Researcher: The target is an RNA-binding S4 domain-containing protein from a Saprospiraceae bacterium: MTSNKLRIDKWLWCVRIFKSRSIAAEYCRKGRVQCGDQELKPSSQIENGMVITVRKDSIRYSYRICSLPAQRLSATLAKDCFENLTPQEELNRLHEKQTSHFYRSDGIRPTKKERRELEEFLEDF

The starting nanobody, numbered sequentially along its chain, is: EVQLVESGGGLVQTGGSLRLSCTASGSDFTFDAMGWYRQVPGTQYELVAGIADNGIAKYEDSVKGRFTISRDNAKNTLYLQMNSLKPEDTGMYYCAGIILAFNFDSWGQGTQVTVSS

Modelled complex:
Amino acid sequence: MTSNKLRIDKWLWCVRIFKSRSIAAEYCRKGRVQCGDQELKPSSQIENGMVITVRKDSIRYSYRICSLPAQRLSATLAKDCFENLTPQEELNRLHEKQTSHFYRSDGIRPTKKERRELEEFLEDF
Amino acid sequence: EVQLVESGGGLVQTGGSLRLSCTASGSDFTFDAMGWYRQVPGTQYELVAGIADNGIAKYEDSVKGRFTISRDNAKNTLYLQMNSLKPEDTGMYYCAGIILAFNFDSWGQGTQVTVSS
Repeated sequence: MTSNKLRIDKWLWCVRIFKSRSIAAEYCRKGRVQCGDQELKPSSQIENGMVITVRKDSIRYSYRICSLPAQRLSATLAKDCFENLTPQEELNRLHEKQTSHFYRSDGIRPTKKERRELEEFLEDF
Repeated sequence: EVQLVESGGGLVQTGGSLRLSCTASGSDFTFDAMGWYRQVPGTQYELVAGIADNGIAKYEDSVKGRFTISRDNAKNTLYLQMNSLKPEDTGMYYCAGIILAFNFDSWGQGTQVTVSS
């Protein structure tokens, strides 16, 4: 039987948002993980349907919690545990940051279709 | 901030071998999948090989049997062993990685592979 609640630091690790539970807890302690305007402590309990935000590298990612796994999952299974609600405005800022690693101002970037090939490969599992 | 740095490219004669490496730095997370793309300037990027976090790999038909992708998650390093190289393998090779939770993809600056006849 799946639990009704789970600690946020464990959930973040189980669904692969962070590579370790201790890193997830550190983000919580620094106020980078929130539900609404409330900062979540590492021990804060979360449940399905909650919307949380994670602030990383000046980008605010938003997720609706969909399931509460008991252990760290593969990438394929983890993607079904949350709905990514990050606003397009934030994704645009992410895109601008990624492009700034090229020397040319107009950027020579792979197209969206080319970039999605690796993502689609992962979805075949 | 995640940075990918490729190495191992160079000039090699047809039939030769090269091993490409790609080291990821500055990461608080593990890539869900990584891969190698190649491009001849002015053409589309081609995904040559990809590997998931569980070790399952996929290859473009033209390199199958000649190239082997692998990753060392502990070292955050991706490898591409390229054997029996052909002139059509010539191009700039880019390491790429994705993290689904962050809608994130990262690409390196590339390493040149040139195969002479």

Modeller: All structures and binding effects here are computed, not measured, and may be mistaken.

Researcher: Binder S27, in CDR1, makes a backbone hydrogen bond to target K19. What is the net effect of S27D on binding?

Modeller: A predicted net gain, so this candidate becomes the working design. D27 only grazes K19. Binder G108 gains a backbone hydrogen bond to target H101, while binder D105 loses one to target Q98. These contacts don't clearly explain the gain.

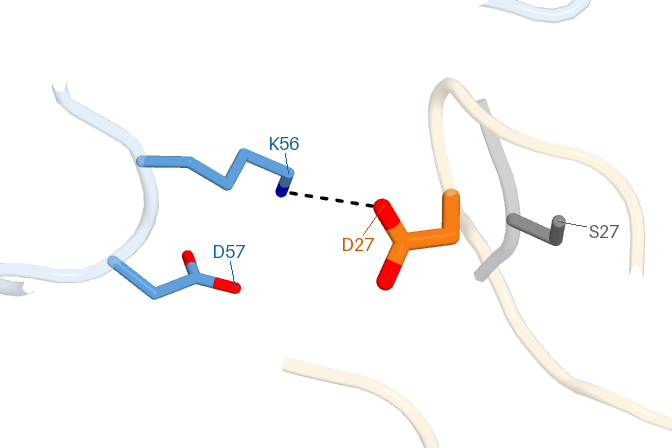
S27D near target K56 and D57, with the old side chain gray, the new one orange and target residues blue. Each close-up shows one of several predicted models, with close polar atoms joined by dashes; a bond that most other predictions lack is treated as absent in the text.

Researcher: Binder I98, in CDR3, rests against target L118, E119 and L122. What does I98L do to target engagement?

Modeller: Probably weakens it in the model, so I98 stays. Leucine keeps L118 and E119 but loses L122, and binder A101 leaves target F82. Isoleucine branches closer to the backbone, which may fit this helical surface better.

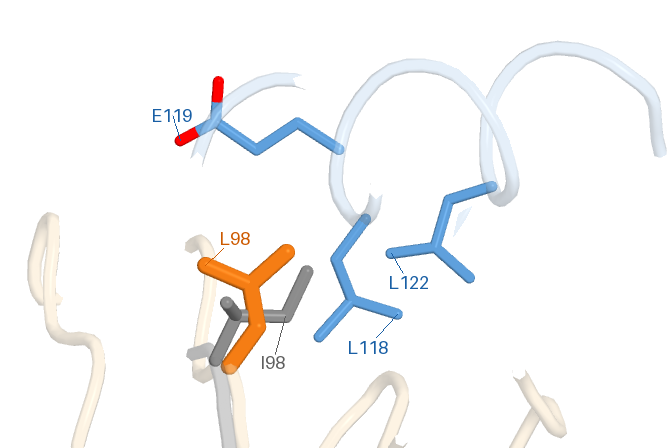
I98L with target L118, E119 and L122.

Researcher: Binder I56, in CDR2, touches target F125. Is the effect of I56L on affinity positive, negative or null?

Modeller: Null, as predicted, and I56 stays. Leucine also meets F125, suggesting that this terminal ring accepts either hydrophobic shape.

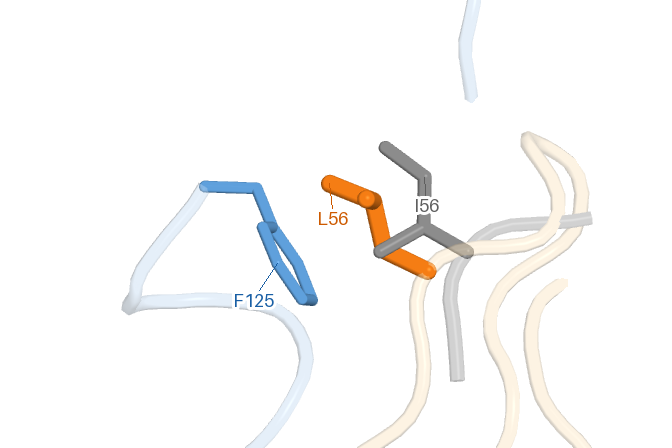
I56L beside target F125.

Researcher: Binder D28, in CDR1, lies against target I23 and hydrogen-bonds to Y27, and its backbone bonds to that of target K19. Does D28Y improve binding?

Modeller: No, predicted binding is worse, so D28 stays. Tyrosine only brushes target K19, I23, Y27 and K56, and backbone bonds from binder E1 and G108 also disappear. The bulky ring probably cannot reproduce the short aspartate's polar anchoring.

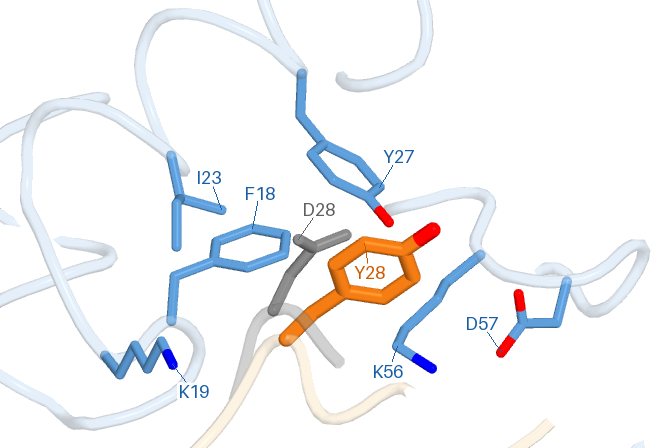
D28Y among target F18, K19, I23, Y27, K56 and D57.

Researcher: Binder F102, in CDR3, sits against target I17 and Y61. How does F102L change binding overall?

Modeller: The prediction is a net gain, and L102 joins the working design. Leucine keeps Y61 but gives up I17, so added contact isn't the explanation. A smaller, more flexible hydrophobic side chain may settle more easily here.

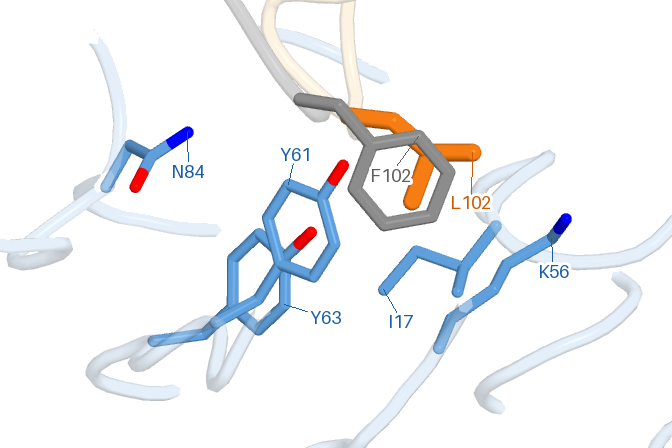
F102L with target I17, K56, Y61, Y63 and N84.

Researcher: With binder L102 now against target Y61, what would you expect for engagement from L102V?

Modeller: Probably weaker engagement, by the prediction, so L102 remains. Valine still touches Y61 and CDR1 picks up contacts, but binder A101 loses target F82, and binder N103 loses target N84 and L91. Valine's short, early-branching side chain may unsettle its CDR3 neighbours.

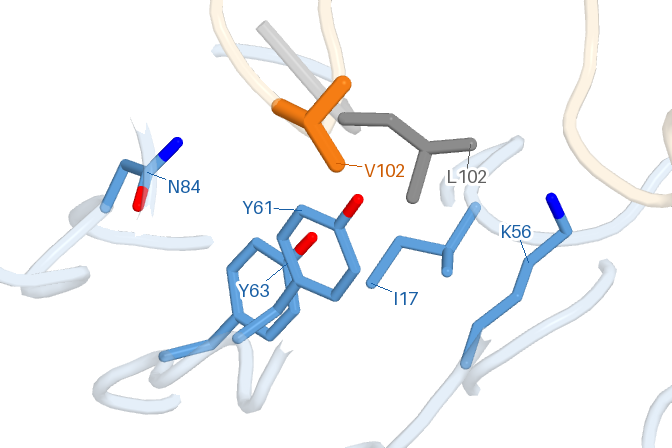
L102V with target I17, K56, Y61, Y63 and N84.

Researcher: Binder F104, also in CDR3, contacts target L94 and Q98. Is F104L positive, negative or null for affinity?

Modeller: Positive in the prediction, and the working design takes on L104. Leucine retains Q98 and lets go of L94. The ring may be bulkier than this spot favors, though the contacts alone don't account for the gain.

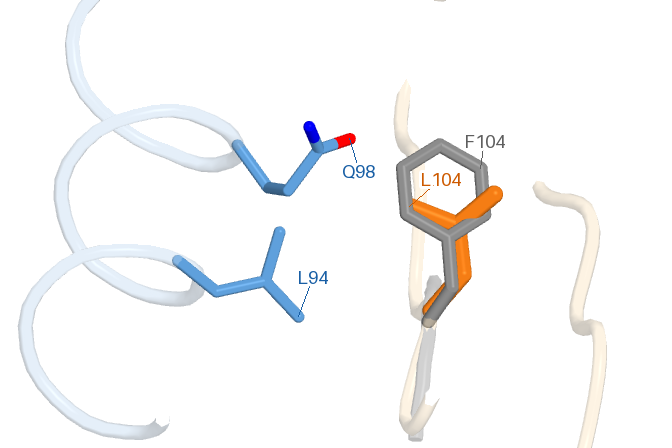
F104L beside target L94 and Q98.

Researcher: Binder D105, in CDR3, lies against target R115 and forms a salt bridge with it. Does D105E help binding?

Modeller: No, it is predicted to be roughly neutral, so D105 stays. Glutamate preserves the salt bridge, while contact with target Q98 shifts from binder L104 to the backbone of binder N103. The flexible arginine seems to accommodate either length of acid.

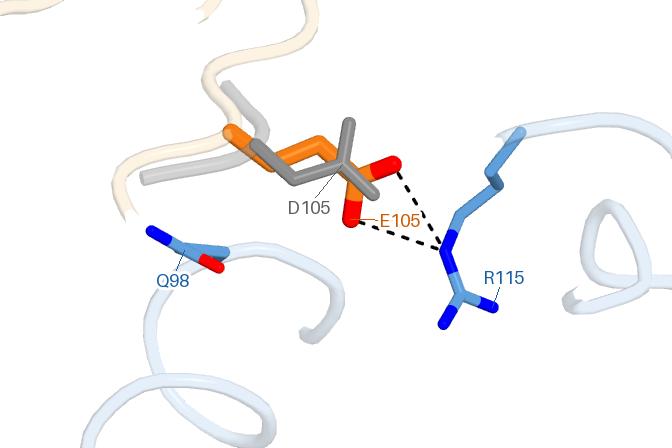
D105E with target Q98 and R115.

Researcher: Binder N103, in CDR3, hydrogen-bonds to target N84 and touches L91. What is the net result of N103G?

Modeller: A computed net loss in binding, so N103 is kept. Glycine scarcely reaches N84, L91 is lost, and binder L102 drops its backbone bond to target Y61. Removing the side chain probably both sacrifices contact and loosens the loop.

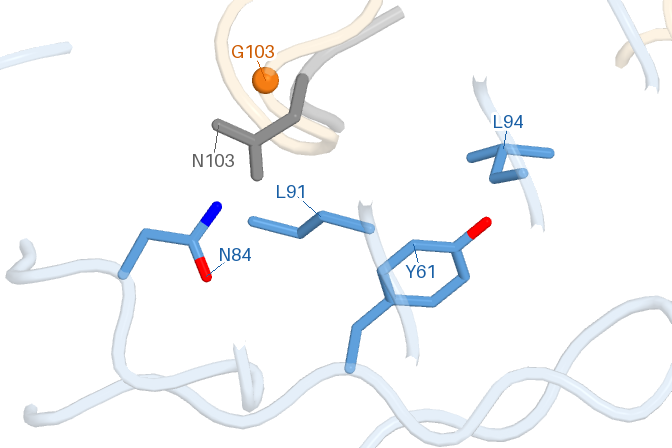
N103G among target Y61, N84, L91 and L94.

Researcher: Starting again from binder N103, with its contacts to target N84 and L91, what follows for engagement from N103L?

Modeller: Probably no change in modelled engagement, and N103 stays. Leucine cannot make the hydrogen bond, but it leans on both N84 and L91. Nonpolar contact apparently can stand in for that bond.

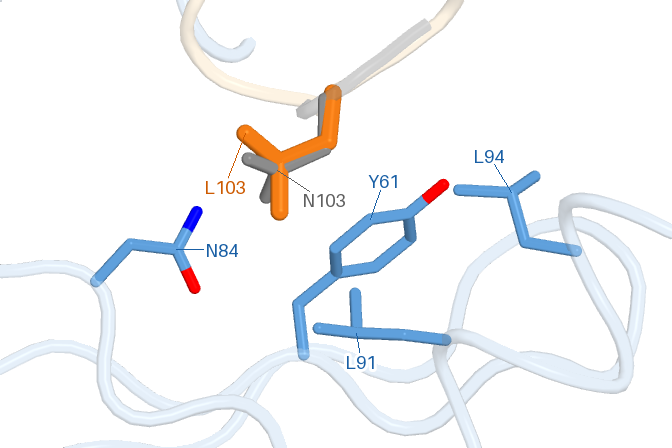
N103L among target Y61, N84, L91 and L94.

Researcher: In the current working design, binder D27 has a backbone hydrogen bond to target K19. Is the reversion D27S positive, negative or null?

Modeller: The predicted effect on affinity is null, so D27 carries on. Serine makes the same bond, which needs no particular side chain. The earlier benefit of aspartate may therefore depend on context, and isn't firm evidence for a charge preference.

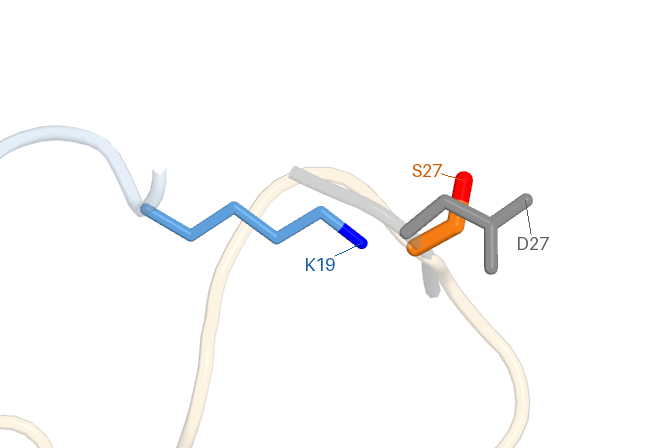
D27S beside target K19.

Researcher: Binder I51, in CDR2, has no lasting contact with the target. Does I51V improve binding?

Modeller: No, the model finds it roughly neutral, and I51 remains. Valine just skims target F121. Binder K58 loses a salt bridge to target D124, while binder D105 gains a backbone bond to target Q98. This position seems peripheral to the interface.

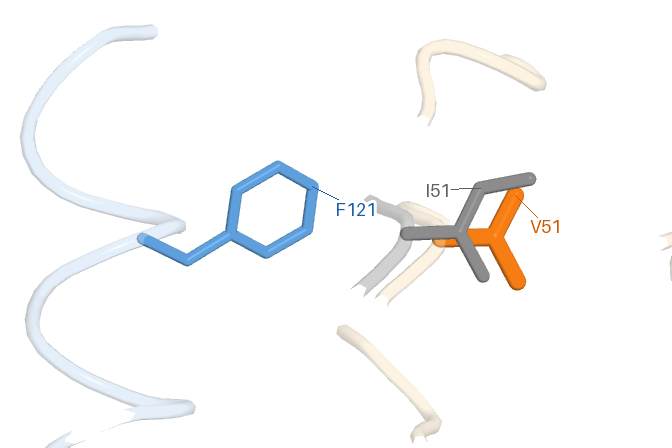
I51V near target F121.

Researcher: Next door, binder A52 touches target F125. What does A52Y do to binding on balance?

Modeller: It gives a predicted net loss, so A52 stays. Tyrosine reaches target T76, L122 and F125 and hydrogen-bonds to the backbone of L122. In the binder's framework, however, L47 loses target E117, and Y37 loses its bond to the backbone of target R115. The ring may push the target helix away from the framework, costing more than it adds.

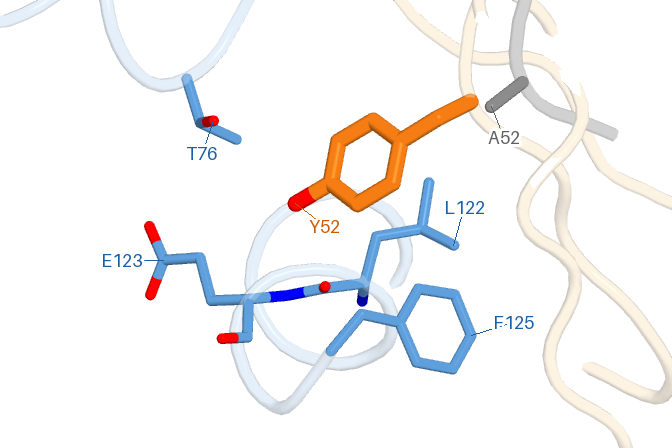
A52Y with target T76, L122, E123 and F125.

Researcher: Binder G35, in CDR1, makes only slight contact with target L118. What is the consequence of G35A for engagement?

Modeller: It is expected to weaken, and G35 is retained. Alanine touches L118 just as lightly, but binder A33 loses that residue. Binder Y37 gives up its bonds to the backbones of target R115 and L118, gaining contacts with E114 and E117. Even one methyl group may disturb how the helix sits.

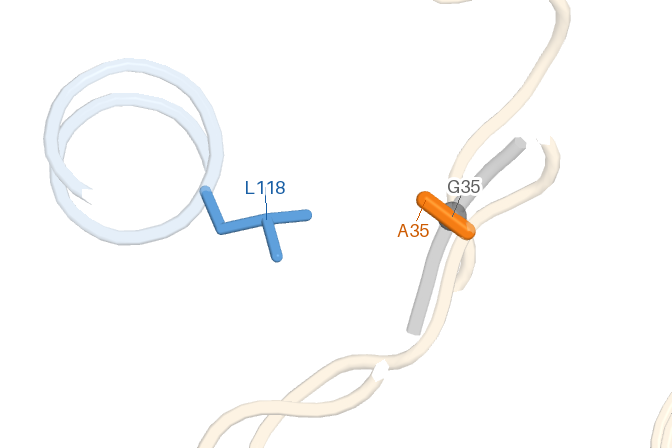
G35A beside target L118.

Researcher: Binder N103 still bonds to target N84 and touches L91. Which way does N103S move affinity, if at all?

Modeller: The computed effect is null, so N103 stays. Serine keeps the N84 hydrogen bond without reaching L91, and binder L104 picks up target L94. With asparagine, leucine and serine comparable and glycine worse, having a side chain here seems to matter more than its identity.

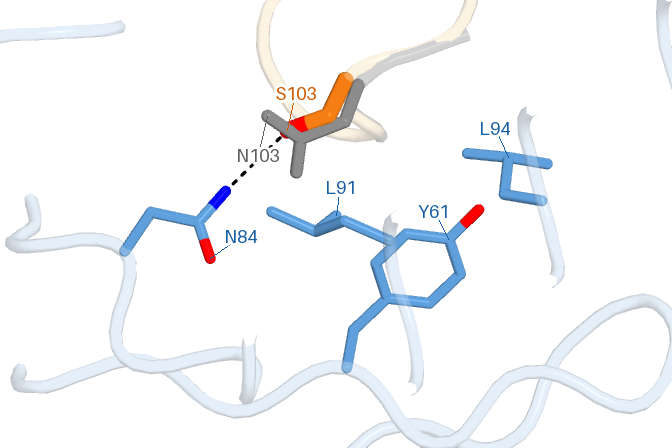
N103S among target Y61, N84, L91 and L94.

Researcher: Which design comes out best overall?

Modeller: The one carrying S27D/F102L/F104L. It is predicted to bind far better than the start, with moderate confidence in the modelled interface. Its sequence is: EVQLVESGGGLVQTGGSLRLSCTASGDDFTFDAMGWYRQVPGTQYELVAGIADNGIAKYEDSVKGRFTISRDNAKNTLYLQMNSLKPEDTGMYYCAGIILALNLDSWGQGTQVTVSS

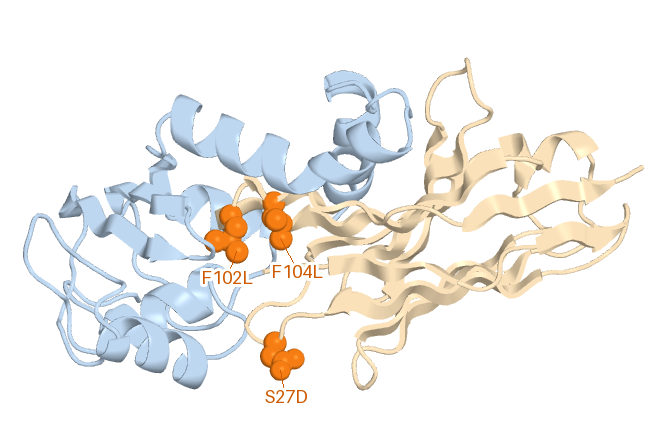
The whole final complex, with the target pale blue, the binder pale orange and side chains that differ from the start as orange spheres.

Researcher: What does this target want from a binder?

Modeller: The predictions favor a close hydrophobic fit along the target's C-terminal helix. Binder A33, I98 and L100 together cover target L118, E119 and L122, supported by framework Y37, Y45 and L47, while isoleucine or leucine at binder 56 meets target F125. In CDR3, they favor leucine over phenylalanine at 102 and 104, facing target Y61 and Q98, and a residue at 103 that reaches target N84.

Acidic side chains suit the target's basic residues in the final model. Binder D28 pairs with target K56, binder D32 and D53 with target R16, and binder D105 with target R115, where glutamate does about as well.

The predictions disfavor tyrosine at binder 28 or 52, alanine in place of G35, leucine at 98, valine at 102 and glycine at 103. Above all, they argue against adding local contacts at the expense of the framework's hold on the helix.